# Residue swaps in a minibinder against a bacterial prolyl isomerase

The target was a bacterial peptidyl-prolyl cis-trans isomerase.

Target sequence: MSAKADGERFLAENAKQEGVQVTPSGLQYTVIQEGNGPKPSASDVVEVHYHGTFINNKTFDSSYNRGQPASFPLNDVIPGWTEGLQLMSVGSIYKFFIPPHLAYGERGVPGAIPPDSVLIFEVELLAIK

Starting binder: LHFESEEDVIVFVQPSPVGPLYERIANEPDPAEKRRLIERLARIMRVNGFSEENVQIVKRVLQ

Modelled complex:
Amino acid sequence: MSAKADGERFLAENAKQEGVQVTPSGLQYTVIQEGNGPKPSASDVVEVHYHGTFINNKTFDSSYNRGQPASFPLNDVIPGWTEGLQLMSVGSIYKFFIPPHLAYGERGVPGAIPPDSVLIFEVELLAIK
Amino acid sequence: LHFESEEDVIVFVQPSPVGPLYERIANEPDPAEKRRLIERLARIMRVNGFSEENVQIVKRVLQ
């Protein structure tokens, strides 16, 4: 079985799980905690904590491992983040299941993210800067 | 935020959520646009608390 086929199977099964929403782009997410603050726009800089894993739960990136929040302009990140964080109010924690076409696609990131990887992110939106 | 080795800085930045900007810079053929994007990435790194030494490593690698 190819990594592409494994990722497609994962997303198909995940879309059936209770609480999982699927957007028109194919982004999947669940709401862990809903905040009360404003939602960012694509032109905003967001401050977050995040934890990124593959479908086998191996971690590839995490702000928690660094012990401090990270800040990103939403128009400079992977498309799944650009769309996904605009769904969140400040104070929210969402879990995103991001298909490869909204992340690093067929190319991946050599040495770090294999081709056709589904990326899973738990994201806490702390602030809009 | 400070990494001791050049490789550790790169392995940290590339798979991060701003990896698309890193890849765009790496593949940019126009030197003037490449320099502009490198400065954009450098600003993002500084906001995230990267040491100036780490910022200069990334700038050198991408140039």
């Amino acid at each position: 079985m190819s990594a592409k086929a494994d990722g497609e199977r994962f997303l198909a099964e995940n879309a059936k799980q209770e609480g999982v929403q699927v957007t028109p782009s194919g982004l999947q997410y669940t709401v862990i905690q809903e905040g009360n603050g404003p939602k960012p726009s694509a032109s905003d800089v967001v401050e977050v904590h995040y934890h990124g894993t593959f479908i086998n739960n191996k971690t590839f990136d995490s702000s928690y491992n660094r012990g401090q929040p990270a800040s990103f302009p939403l128009n400079d990140v992977i498309p799944g983040w650009t769309e996904g964080l605009q769904l969140m109010s400040v104070g929210s924690i969402y879990k995103f299941f991001i298909p490869p076409h909204l992340a690093y696609g067929e190319r991946g990131v050599p040495g770090a993210i294999p081709p056709d990887s589904v990326l899973i992110f738990e994201v806490e939106l702390l602030a809009i800067k | 935020l400070h990494f001791e080795s050049e490789e550790d800085v790169i392995v940290f930045v590339q798979p991060s959520p701003v990896g698309p900007l890193y890849e765009r810079i790496a593949n940019e053929p126009d030197p003037a646009e490449k320099r502009r994007l490198i400065e954009r990435l450098a600003r993002i790194m500084r906001v995230n608390g990267f040491s100036e030494e780490n910022v200069q490593i990334v700038k050198r690698v991408l140039q």

All structures and binding effects described here were computed, not measured.

## 1. N48S

Binder N48, in helix 3, lay against target A70 and S71 and made hydrogen bonds involving backbone atoms with Q68 and S71. The model suggested that N48S raised affinity, and the variant became the incumbent. Serine kept the A70 contact and the S71 bond, trading Q68 for R66. The pose shifted: binder P15 reached target F72 and binder S16 reached F60 and D61, while binder L1, F12 and Q14 lost contacts. The gain may have reflected this repositioning more than serine itself.

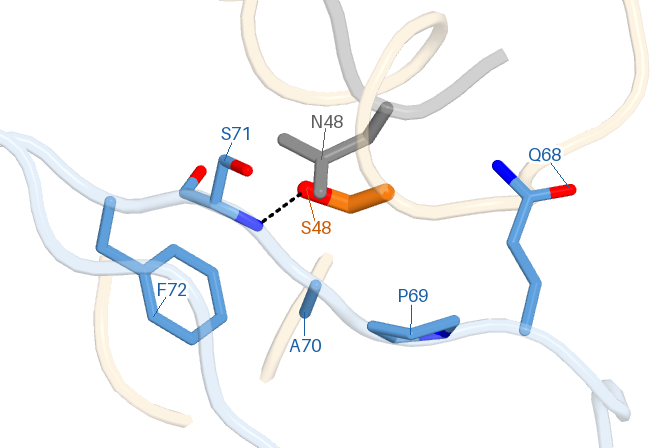
N48S with target Q68, P69, A70, S71 and F72; the old side chain is gray, the new one orange and the target residues blue. Dashes in these pictures mark polar contacts in a single prediction; the description keeps to bonds found in a majority of the models.

## 2. V9N

Looked next at V9N, at a helix 1 position with no lasting target contact. Predicted call: greatly reduced binding. The variant could not be placed reliably on the target. Asparagine is polar and a poor helix former, so it may have undermined the binder's own fold.

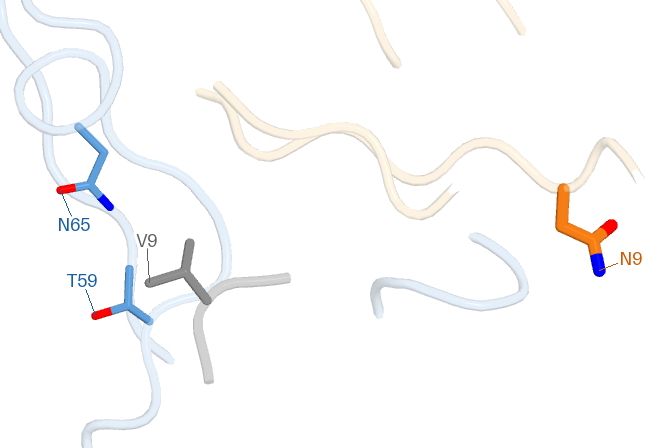
V9N, laid onto the earlier design's pose, with target T59 and N65.

## 3. E23L

Binder E23, in helix 2, formed a salt bridge with target R107. The predicted affinity of E23L came out about even with the incumbent, which stayed. Leucine rested on target Y104 instead, and this hydrophobic contact perhaps offset the lost charge pair.

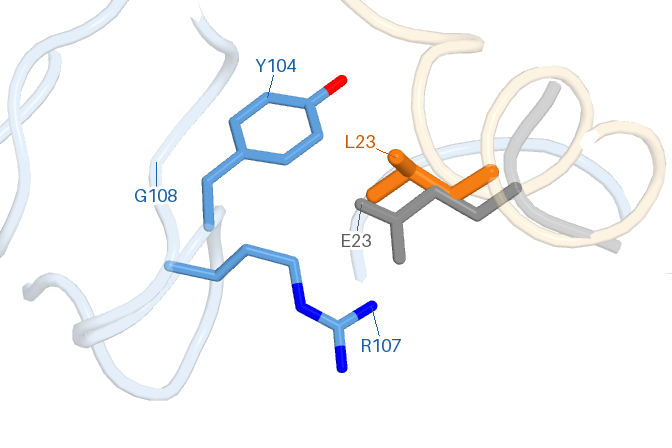
E23L with target Y104, R107 and G108.

## 4. I44V

Binder I44, in helix 3, sat against target F72 and P73. Our calculations indicated that I44V strongly disfavored complex formation, and it was dropped. No dependable pose emerged. Valine is only one carbon smaller, suggesting that this hydrophobic patch, or the binder's own packing, needed isoleucine's full reach.

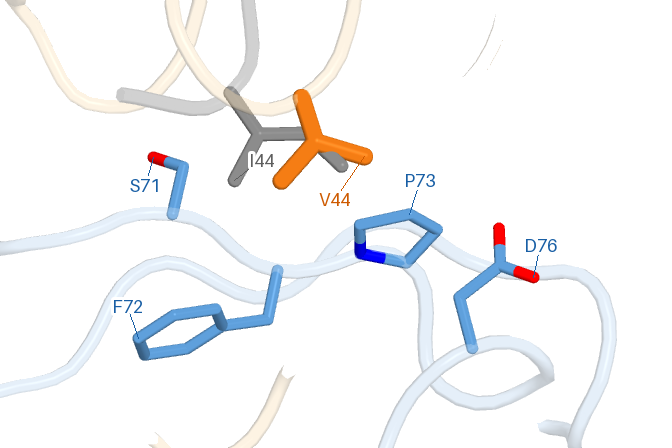
I44V with target S71, F72, P73 and D76.

## 5. F12W

Binder F12, in helix 1, nestled among target F60, D61, A112 and I113. The model suggested that F12W left affinity lower than the incumbent's. The binding geometry became uncertain; possibly the larger indole did not fit where the phenyl ring had.

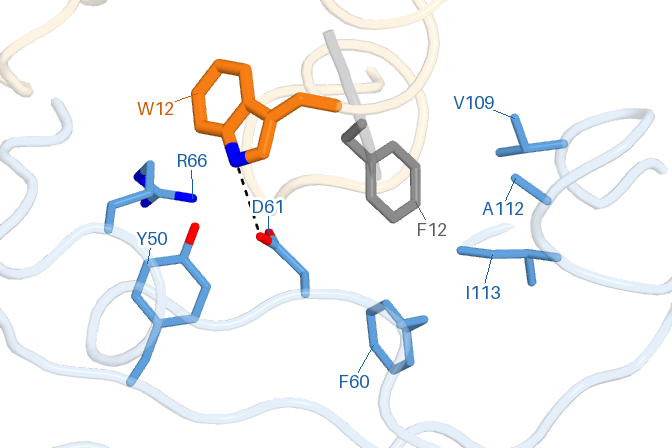
F12W with target Y50, F60, D61, R66, V109, A112 and I113.

## 6. I10R

Examined I10R, replacing a helix 1 residue that touched target F54 and F60. Predicted call: no real change in binding, so the incumbent stood. Arginine only grazed target P110, which implied that the old contacts with those aromatic rings were dispensable.

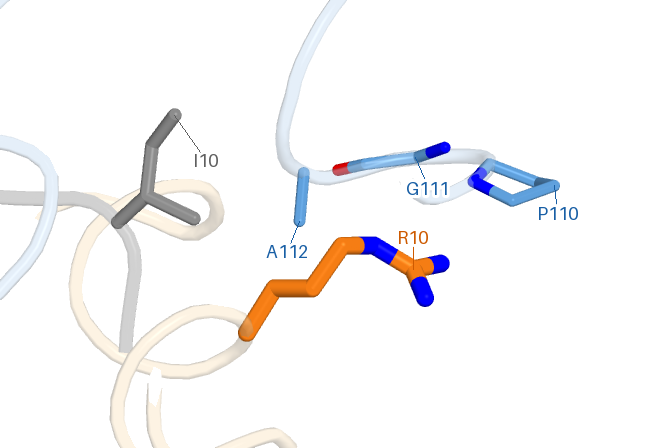
I10R, with the old binder laid onto the new pose, beside target P110, G111 and A112.

## 7. E23D

This swap shortened binder E23, the helix 2 partner of target R107. Set against the incumbent, its computed affinity came out level, and it was not kept. Aspartate preserved the salt bridge. Binder R24 gained another with target D76, while binder P20 left target Y104, changes that may have cancelled.

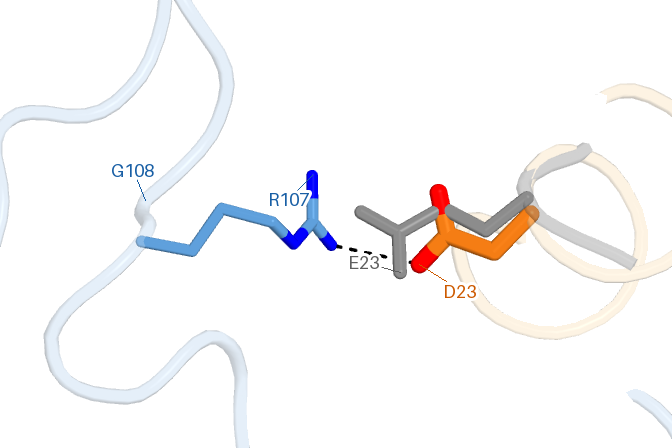
E23D with target R107 and G108.

## 8. L21Q

Binder L21, in helix 2, leaned on target D76. By our calculations, L21Q heavily disfavored the complex relative to the incumbent. The model found no convincing placement. Although its target neighbor was charged, leucine may have supplied nonpolar packing that steadied this pose.

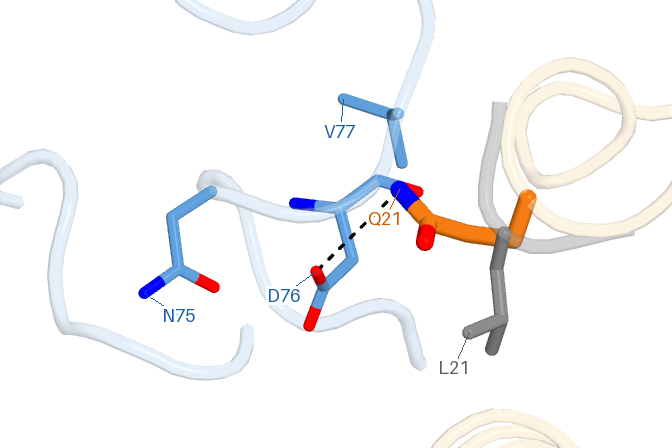
L21Q with target N75, D76 and V77.

## 9. F50H

Binder F50, in the loop after helix 3, lay against target R66. The model put affinity with F50H below the incumbent's. Histidine still met R66, but binder L1 and Q14 regained their starting contacts, P15 moved from target F72 to A112, and binder S16 left F60 and D61. The smaller, more polar ring was perhaps a poorer partner for arginine.

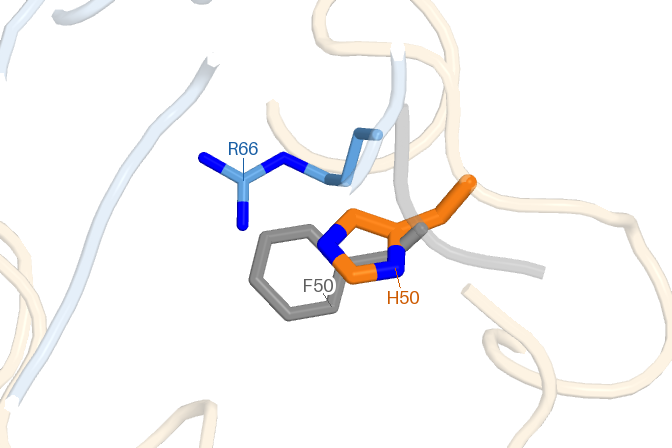
F50H with target R66.

## 10. E7R/D8G/I10D

Looked at E7R/D8G/I10D in helix 1, where E7 had no stable target partner, D8 brushed target K58, and I10 touched target F54 and F60. Predicted call: much weaker binding than the incumbent. With no trustworthy pose, no single swap could be blamed. Glycine may have loosened the helix, and aspartate may have been unwelcome beside aromatic rings.

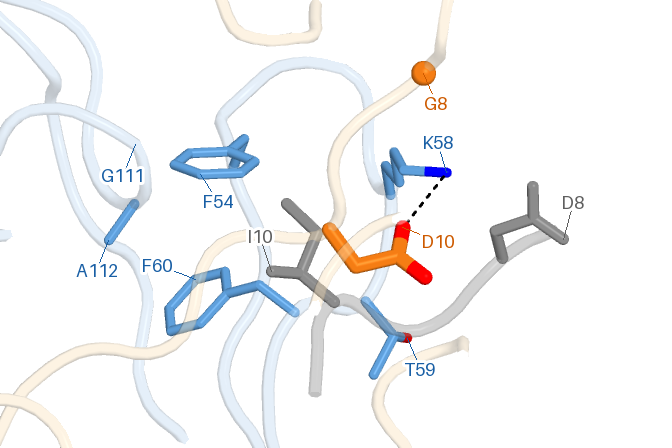
I10D and D8G with target F54, K58, T59, F60, G111 and A112.

## 11. G49I

Binder G49, just past helix 3, made glancing contact with target R66 and Q68. The predicted affinity of G49I came out far behind the incumbent's, and its position on the target was unresolved. Glycines at helix ends often adopt backbone angles that a branched residue resists, a plausible cause here.

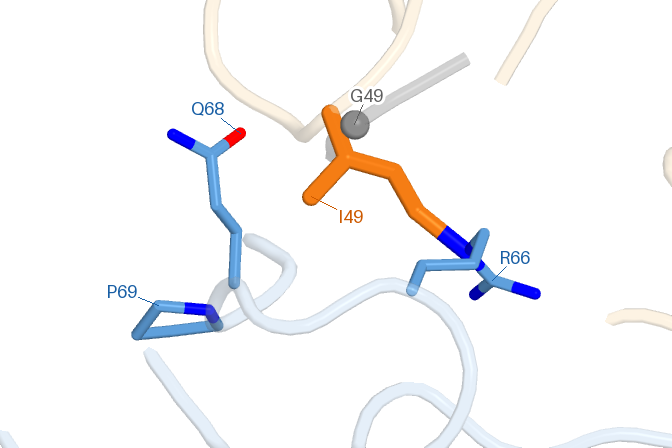
G49I with target R66, Q68 and P69.

## 12. P15A

Binder P15, at the end of helix 1, rested on target F72. Our calculations indicated that P15A favored complex formation, and it joined N48S in the incumbent. Alanine settled against target V109 and I113. Binder L1 recovered target R66 and binder Q14 its backbone hydrogen bond to Y104, while binder S16 released F60 and D61. A methyl group, free of proline's backbone constraint, seemed to suit this nonpolar spot.

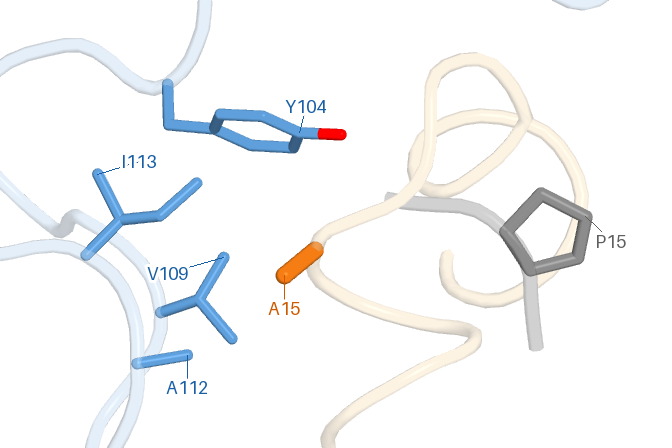
P15A, with the old binder laid onto the new pose, beside target Y104, V109, A112 and I113.

## 13. L1V/R24M/R40E

The binder's terminal L1 touched target R66, R24 in helix 2 skimmed target D76, and R40 in helix 3 formed a salt bridge with D76. The model suggested that L1V/R24M/R40E lowered affinity, so it was set aside. V1 and M24 kept their predecessors' contacts, but E40 put a negative charge beside D76. Repulsion was the likeliest cause, though that swap was not isolated.

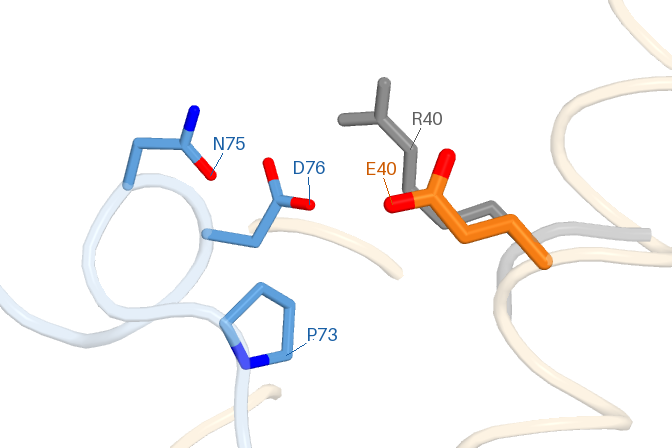
R40E with target P73, N75 and D76.

## 14. R40Y

Turned to R40Y, replacing the same helix 3 partner of target D76. Predicted call: binding essentially unchanged, and the incumbent remained. Tyrosine lay against target P73, so ring packing apparently could stand in for the salt bridge.

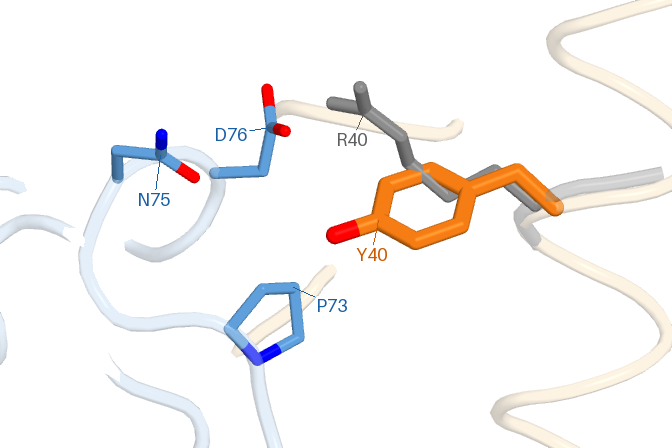
R40Y with target P73, N75 and D76.

## 15. Q14L/V18F/V47I

Binder Q14 in helix 1 had a backbone hydrogen bond with target Y104, loop residue V18 touched target F72, and V47 in helix 3 skirted target Q68 through S71. In computed affinity, Q14L/V18F/V47I came out far behind the incumbent. The Y104 and F72 contacts survived, I47 met target S71, and binder R40 reached target P73. These contacts did not explain the loss.

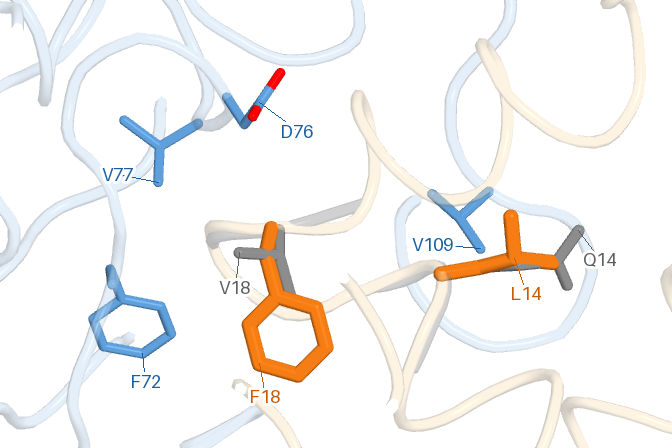
V18F and Q14L with target F72, D76, V77 and V109.

## 16. A15Y

Binder A15 ended helix 1 against target V109 and I113. Our calculations indicated that A15Y sharply disfavored complex formation, and alanine stayed. No reliable bound arrangement appeared. Tyrosine was probably too bulky for a position that had accepted proline and alanine.

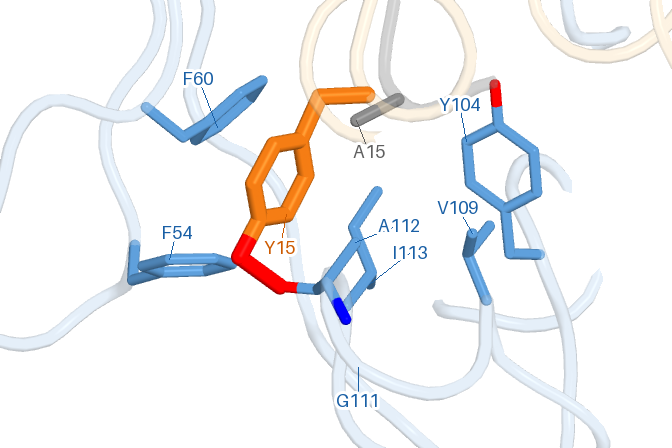
A15Y with target F54, F60, Y104, V109, G111, A112 and I113.

## 17. I10V/E28M/S48N

In the incumbent, neither I10 in helix 1 nor loop residue E28 held a steady target contact. S48 in helix 3 touched target A70 and hydrogen-bonded with R66 and S71. The model suggested that I10V/E28M/S48N left affinity much higher, making this variant the incumbent. V10 and M28 also lacked steady contacts, and the restored N48 kept A70 and S71 without the R66 bond. The contacts offered no explanation; an effect on the binder's fold was possible, but no individual swap could be credited.

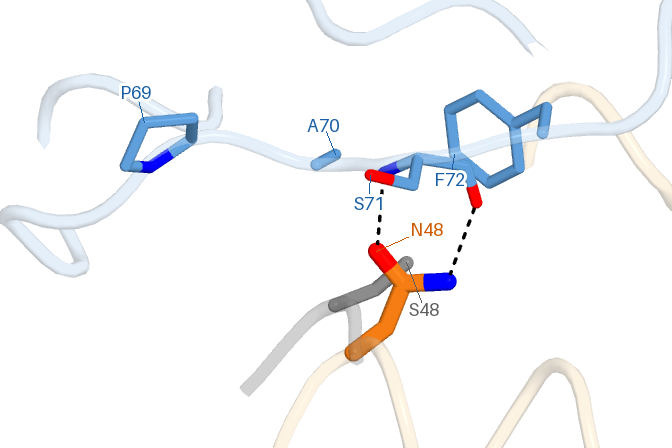
S48N with target P69, A70, S71 and F72.

## 18. L21Q/E23L/G49A

Looked at L21Q/E23L/G49A. In helix 2, L21 had rested on target D76 and E23 had paired with target R107, while loop residue G49 had grazed target Q68. Predicted call: reduced binding, so the incumbent held. Q21 and A49 kept those contacts, L23 touched R107 without a salt bridge, and binder A15 lost target V109. Earlier variants pointed to positions 21 and 49 as likelier causes than 23.

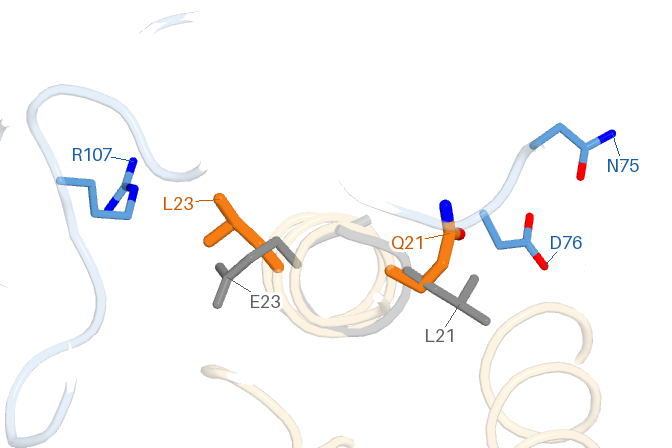
L21Q and E23L with target N75, D76 and R107.

## The resulting design and the target's preferences

The best design was variant 17, predicted to bind far better than the start. It carried I10V/P15A/E28M, position 48 having returned to asparagine.

Final binder: LHFESEEDVVVFVQASPVGPLYERIANMPDPAEKRRLIERLARIMRVNGFSEENVQIVKRVLQ

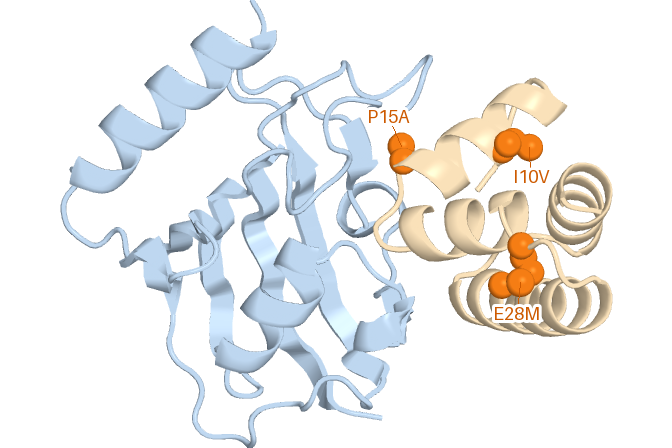
The whole final complex, with the target pale blue, the binder pale orange and side chains that differ from the start as orange spheres.

The modelled interface centered on the binder loop between helices 1 and 2. P17 sat among target Y50, F72, V77 and W81 and made a backbone-to-backbone hydrogen bond with I78. Around it, binder S16 bonded to target Y104, V18 touched target F72 and D76, and P20 covered target V77 and I78. S16, P17 and P20 were never swapped, so their importance was inferred from structure alone.

Beside that loop, the predictions favored a small residue at binder position 15 against target V109 and I113, leucine at 21 against D76, and isoleucine at 44 against P73. At 48, both asparagine and serine supplied a hydrogen bond to the target's S71 backbone. Phenylalanine fared better than tryptophan at 12 and histidine at 50. The salt bridges from binder E23 to target R107 and binder R40 to target D76 could each be traded for packing without predicted gain or loss.

The predictions argued against bulk at 15, a shorter side chain at 44, polar swaps at 9 and 21, and a branched residue in place of G49. More tentatively, they disfavored a negative charge at 40, facing target D76.